Nanobody edits against a CerR family C-terminal domain-containing protein

Target sequence: MPPRIHDKNALPEKPPRPAGRSDGHATRAQILETAGQLFADLGFDATTSKNICESCGCNTAAVNYHFGSRAELYTTVLIESHRRLISLDTILDITHSNLDAREKLSRILDNLLEGIDASQWHSRLFFREIVTPSPFMDTLITQEAMPKFVLIRGLLSDITGLPADDPRITRCLLSTIAPNLMLLIANRDTVSKVFGNLWADKAALKQHLKTFLFAGLDAISLADA

Starting nanobody: EVQLVESGGGLVQAGGSLRLFCAASGFSLQLYRMAWLRQAPGKRREWVALIEIPGSAKYADSVKDRFTISRDNAKNTVSLQMNSLKPEDTAIYFCARINAKKINLWGQGTQVTVSS

Modelled complex:
């Protein structure tokens, strides 16, 4: 008996098609990139599957075929935006290495800074969600952000000697992450009017962020010295 | 491998100068407070100089205004400029890495001998 079709949204992956027309053959990756750009620029509500497909040169069925729905595409794009800043796998690989906790955190910060530097729509989409959260933010938090923060809290605990559930560790996490959140939008006109071009000397920026953070962590951990 | 290697020790006349170097390998020196300590014959090891992560320095009273600790994060080195040396400065000098409030890595040391 051939595969049963009982719901368009529940349909299994379609069998391979013969070589398609260029407007109907956009890859999953092409749709994801185009959608990411449009969602970052216009937001979820203002970005239609029609907008995405017109920009990709594909028909509207491509979104449903590759992602299931516009909502599922947005969720996938939002998760991808956070992964491209720094993936959970990258953090896991670093934390499972033989490096000490300071070197681990230093490497995580290097990867995050590179992810921010390389990103255009990833940074904007993620920052839009921080400022004006959608219901899709819960999925991002559960699947990507919280697991990453648990690992970083563990490193901060090892560095400072404070218990991982100490409120001071939460404040250390804030200090670790917040400068990078501002860097997500550092190229915006209003931000650059205040700070200038923070990326003009990337090596100096990187060195300053680490010096400031690790000196601060030592001050927290050395309160009794 | 994670290690600290001192160099620049030797014999010098009283009133002379020496510059000690400490090369760090296997870790980024900028992530830690760094120190120089010394041990004279028959005495306990004593701290000499400490450099904070931002670069400010602290000195033992016996070497203040004569010794200068500095850090080169690009070369991953710490140095100790020792001026106006006295016979009392004769010791083995050690570079040390401080993790928060504990020394957790030592070099093997370099001998400094100041003759009268």

All structures and binding effects here are model predictions, and experiments might show otherwise.

Round 1. F27G+S28T+L31A edits the nanobody's CDR1 (numbering is sequential). F27 rests against target E103, S28 makes a backbone hydrogen bond to it, and L31 nestles among target R102, E103, S106 and F214, with a backbone bond to R102. Predicted binding is far weaker, with no reliable pose. Removing two large hydrophobic side chains probably costs too much packing.

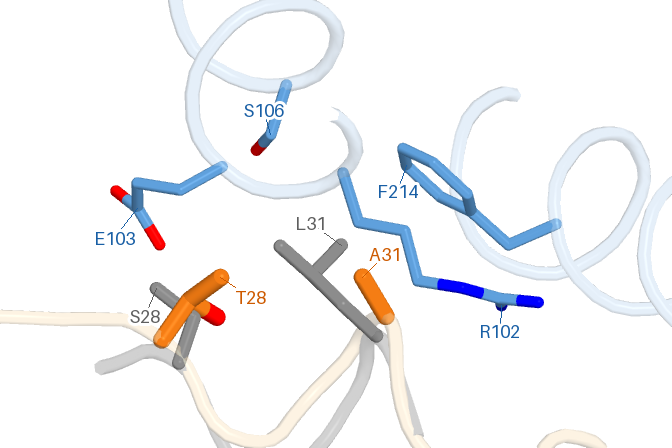
L31A and S28T with target R102, E103, S106 and F214; old side chains are gray, new ones orange and target residues blue. Dashes in these pictures mark polar contacts in a single prediction; the text counts only contacts that most of the models share.

Round 2. L31W+N104Q enlarges the leucine beside target F214 and lengthens a CDR3 residue that has no stable contact. The pair is predicted to weaken binding greatly. No dependable pose emerges, so the two effects cannot be separated.

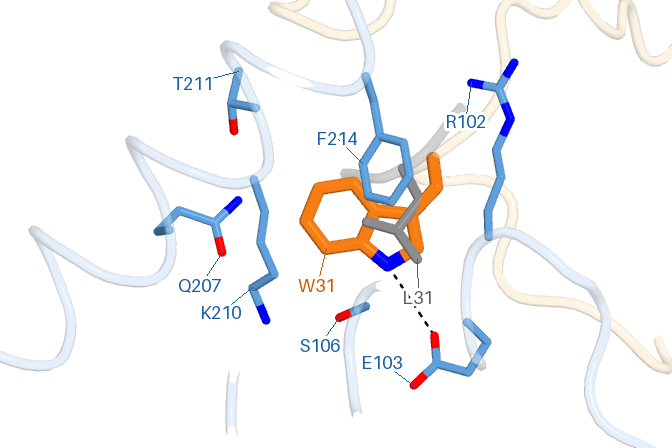
L31W amid target residues including R102, K210 and F214.

Round 3. I53N+K101Y alters CDR2's I53, which lies against target T211, F214 and A215, and CDR3's K101, which grazes target L222. The variant is predicted to bind far more weakly and cannot be placed reliably. Polar asparagine may suit that largely nonpolar patch poorly, though the tyrosine could also contribute.

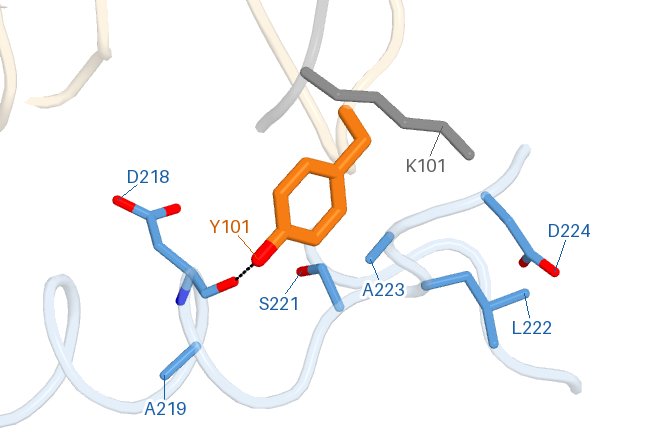
K101Y near target D218, S221, L222 and their neighbors.

Round 4. S28V+L31E replaces the serine bonded to target E103 and the leucine touching target R102 and F214. Computed binding drops sharply, leaving the pose uncertain. Burying a carboxylate beside target F214 and E103 is plausibly costly, even with R102 nearby.

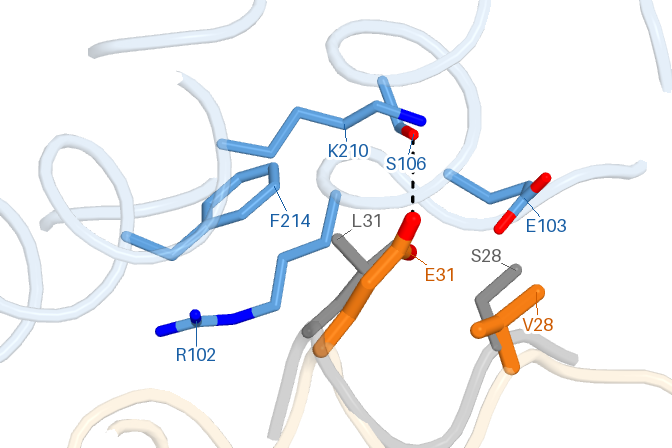
L31E and S28V with target R102, E103, S106, K210 and F214.

Round 5. I53F+R97Y puts aromatics in place of the isoleucine on target T211, F214 and A215 and the CDR3 arginine salt-bridged to target D100. This is predicted to weaken binding severely. There is no trustworthy pose, but crowding and the lost charge pair are both possible causes.

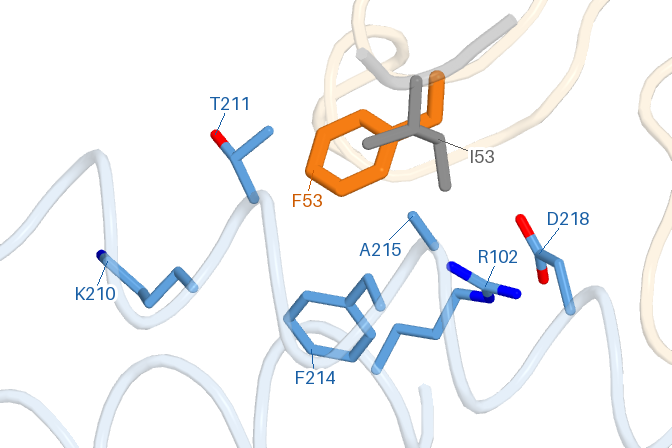
I53F facing target residues including T211, F214 and A215.

Round 6. L31W+R33P changes the leucine on target R102, E103, S106 and F214, plus a CDR1 arginine that skims target D218. Predicted binding is essentially unchanged, and the parent stays. W31 keeps target R102 and F214 but trades E103 and S106 for K210, while P33 meets D218. Binder Y32 gains packing on target D100, binder N99 bonds to target D158's backbone, and binder I53 loses target A215. Tryptophan evidently can fit, perhaps because proline reshapes the loop.

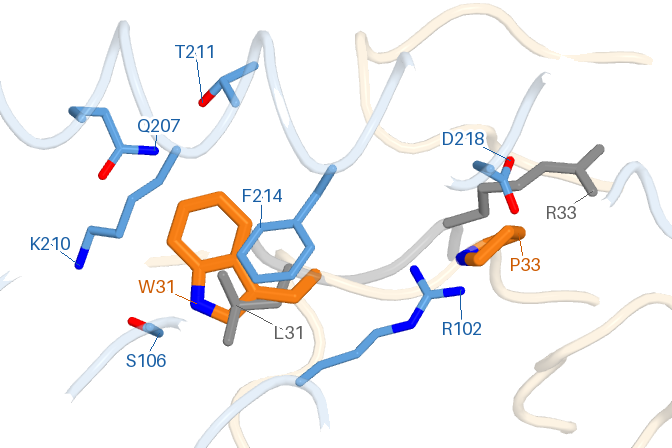
L31W and R33P with target residues including R102, K210, F214 and D218.

Round 7. F27G+L31K removes the ring lying on target E103 and puts a charge in place of the leucine beside target R102 and F214. Modelled binding is much weaker, with no settled pose. Lysine may be unwelcome next to that arginine, and glycine may loosen CDR1.

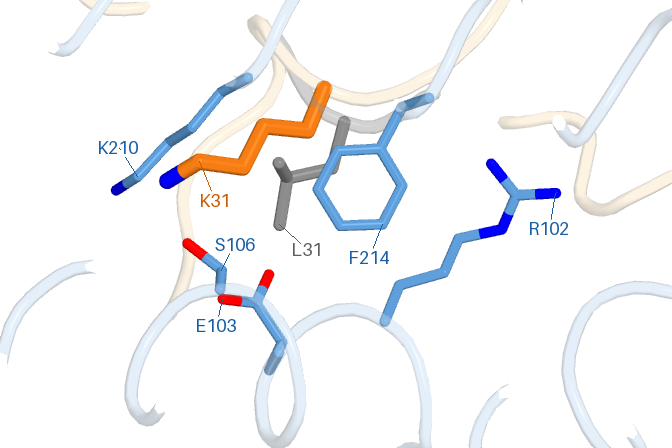
L31K, overlaid on the parent's pose, with target R102, E103, S106, K210 and F214.

Round 8. S28Y+R97K enlarges the serine at target E103 and swaps the arginine paired with target D100 for another cation. The nanobody is predicted to bind far more weakly, and its placement is unclear. Tyrosine may be too bulky, or lysine may miss arginine's bonding geometry.

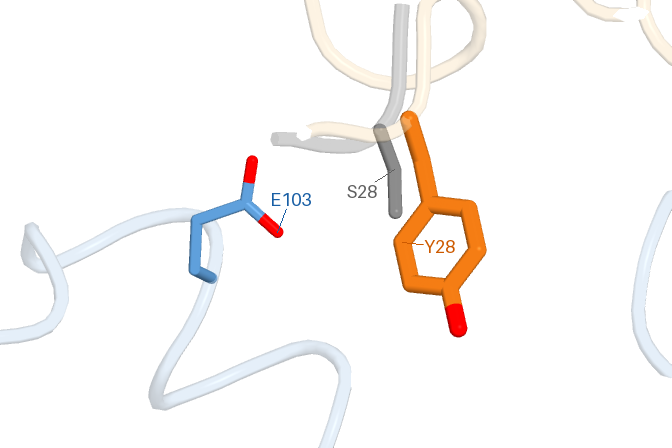
S28Y beside target E103.

Round 9. S28E+P54G changes the same serine at target E103 and the CDR2 proline resting on target T211 and A215. This design is predicted to bind more tightly and becomes the parent. E28 keeps the backbone bond, adds a hydrogen bond to target S106 and forms a salt bridge with target K210. Binder Q30 also reaches K210, and binder Y32 bonds to target E103. These gains probably outweigh E28's closeness to acidic target E103 and D110, and G54's merely faint contact with target T211.

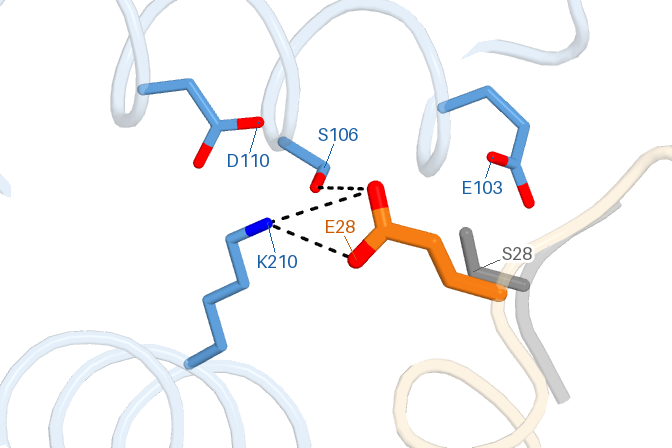
S28E with target E103, S106, D110 and K210.

Round 10. L31F+A100F replaces the leucine against target F214 and a CDR3 alanine that lightly contacts target R102, I159, D218 and S221. Expected binding falls far below the new parent's, without a credible pose. Either ring might overfill the space around target R102.

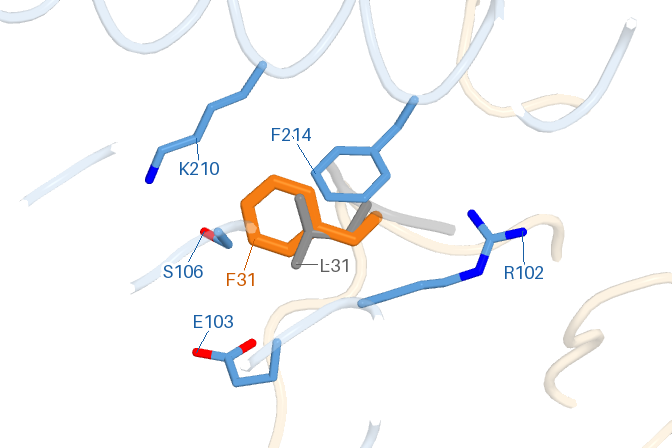
L31F with target R102, E103, S106, K210 and F214.

Round 11. K58T+N104D edits a CDR2 lysine with no lasting target contact and the CDR3 asparagine, which now brushes target D100. The edits are predicted to strengthen binding, and both carry forward. T58 stays off the interface, D104 sits near the like-charged target D100, and binder K101 shifts from target A223 to A225. These contacts do not explain the gain.

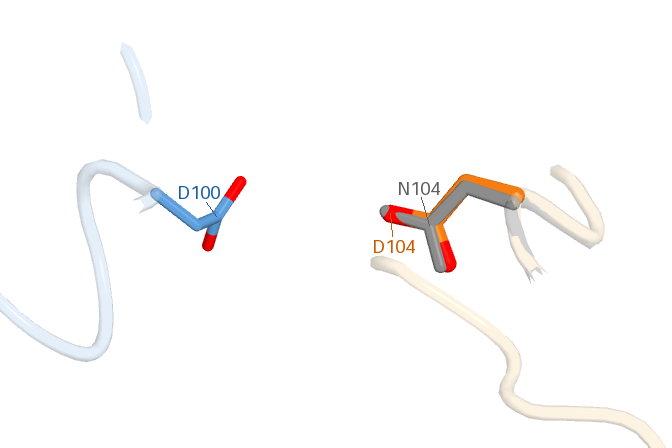
N104D beside target D100.

Round 12. Q30T+Y32F shortens the CDR1 glutamine leaning on target K210 and strips the hydroxyl from the tyrosine bonded to target D100 and E103. The result is predicted to bind more weakly. T30 only grazes target Q207, while F32 lies against target D100 and R102 with neither hydrogen bond. The lost bonds and K210 contact likely cost more than binder F27 recovers by packing against target E103.

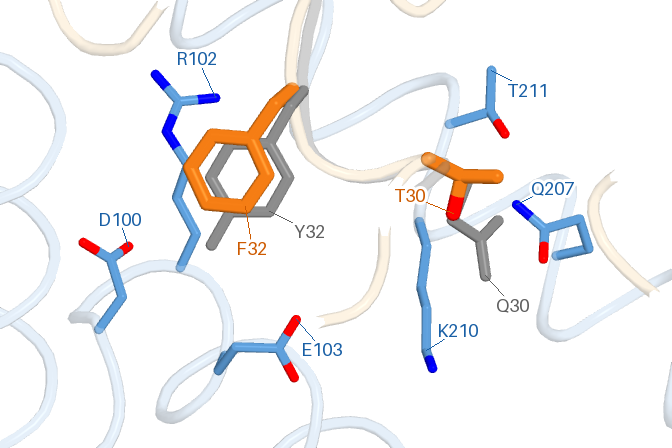
Y32F and Q30T with target D100, R102, E103, Q207, K210 and T211.

Round 13. L31D+I53Q puts polar side chains at both aliphatic positions that touch target F214. A large loss of binding is predicted, and no convincing pose remains. Both replacements probably prefer water to that aromatic surface.

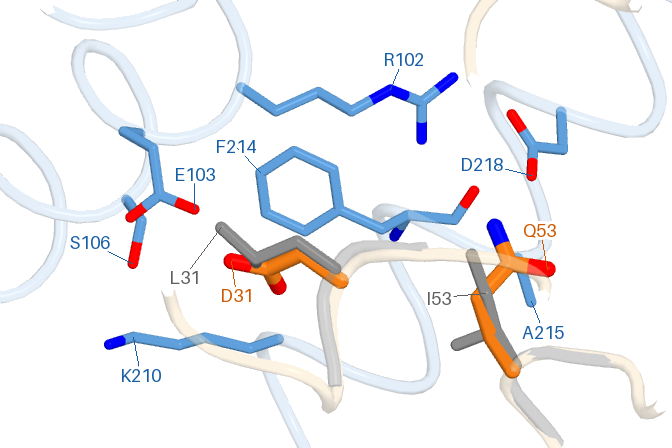
L31D and I53Q, overlaid on the parent's pose, with target residues including R102, F214 and A215.

Round 14. L31W+N99D changes the leucine on target R102 and F214 and the CDR3 asparagine hydrogen-bonded to target D100 and R102. Together they are predicted to weaken binding greatly, leaving the pose unresolved. Aspartate lacks the amide's donor and may repel target D100, and tryptophan lacks the proline that accompanied it in round 6.

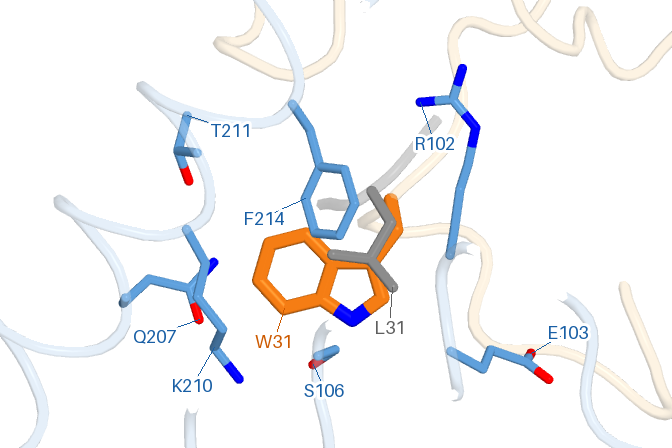
L31W with target residues including R102, S106, K210 and F214.

Round 15. A100S+D104I alters the alanine loosely touching target R102, I159, D218, S221 and L222, and the aspartate near target D100. Predicted binding is weaker, although S100 bonds to target R102 and the backbone of I159, and I104 has no persistent contact. The contacts leave this unexplained, though new hydrogen bonds need not repay the cost of shedding water.

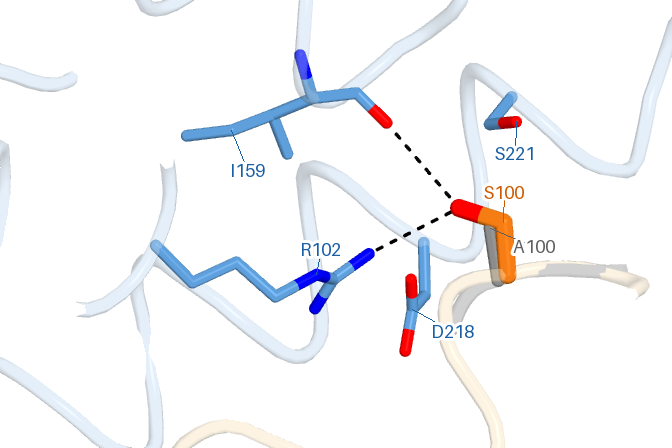
A100S with target R102, I159, D218 and S221.

Round 16. E52D+S56G+A100G shortens two CDR2 residues without stable target contacts and that same alanine near target R102. The variant is predicted to bind more tightly and replaces the parent. D52 and G56 remain off the interface, and G100 just brushes target R102, D218 and L222. The loops may settle more easily, but the contacts show no clear cause and no single edit can take credit.

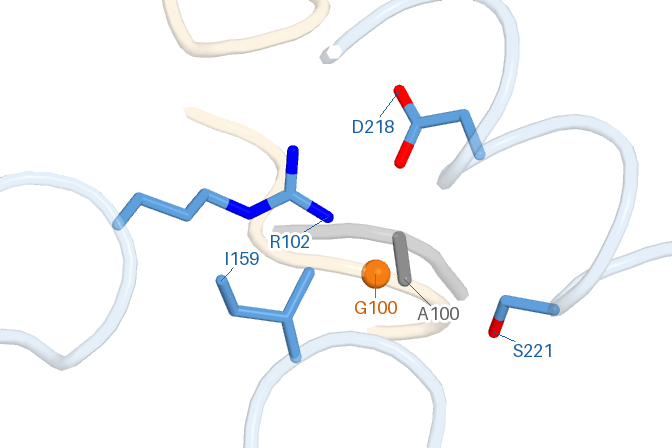
A100G with target R102, I159, D218 and S221.

The best design overall carries S28E+E52D+P54G+S56G+K58T+A100G+N104D. It is predicted to bind far more tightly than the starting nanobody, with a confidently modelled interface.

Final sequence: EVQLVESGGGLVQAGGSLRLFCAASGFELQLYRMAWLRQAPGKRREWVALIDIGGGATYADSVKDRFTISRDNAKNTVSLQMNSLKPEDTAIYFCARINGKKIDLWGQGTQVTVSS

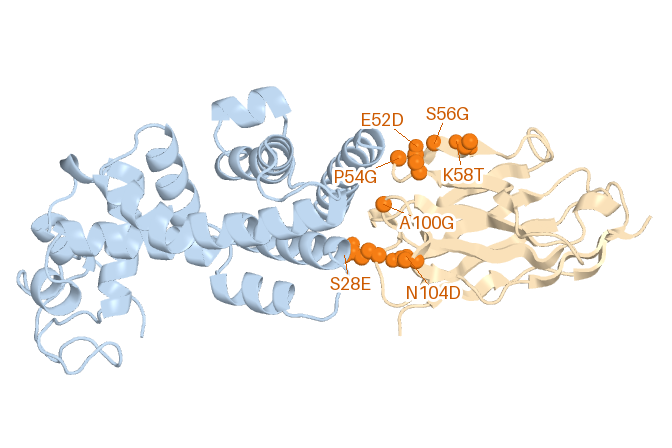
The final complex, with the target pale blue, the nanobody pale orange and side chains that differ from the start as orange spheres.

For this target, the predictions favor medium-sized aliphatic side chains, binder L31 and I53, against the helical surface around target F214. Around them they favor polar partners: binder E28 for target S106 and K210, binder Q30 against K210, binder Y32 for target D100 and E103, and binder N99 for target D100 and R102. Binder R33 and K101 add packing on target L222. Keeping binder R97 looks prudent, although its starting salt bridge is not among the final contacts.

The predictions also lean toward glycine or alanine at binder position 100 and aspartate at 104. They disfavor charge at 31, polar side chains at 53, loss of the hydroxyl at 32 and, in most combinations tried, added aromatic bulk. Every round combines edits, so each of these single-position preferences remains an inference.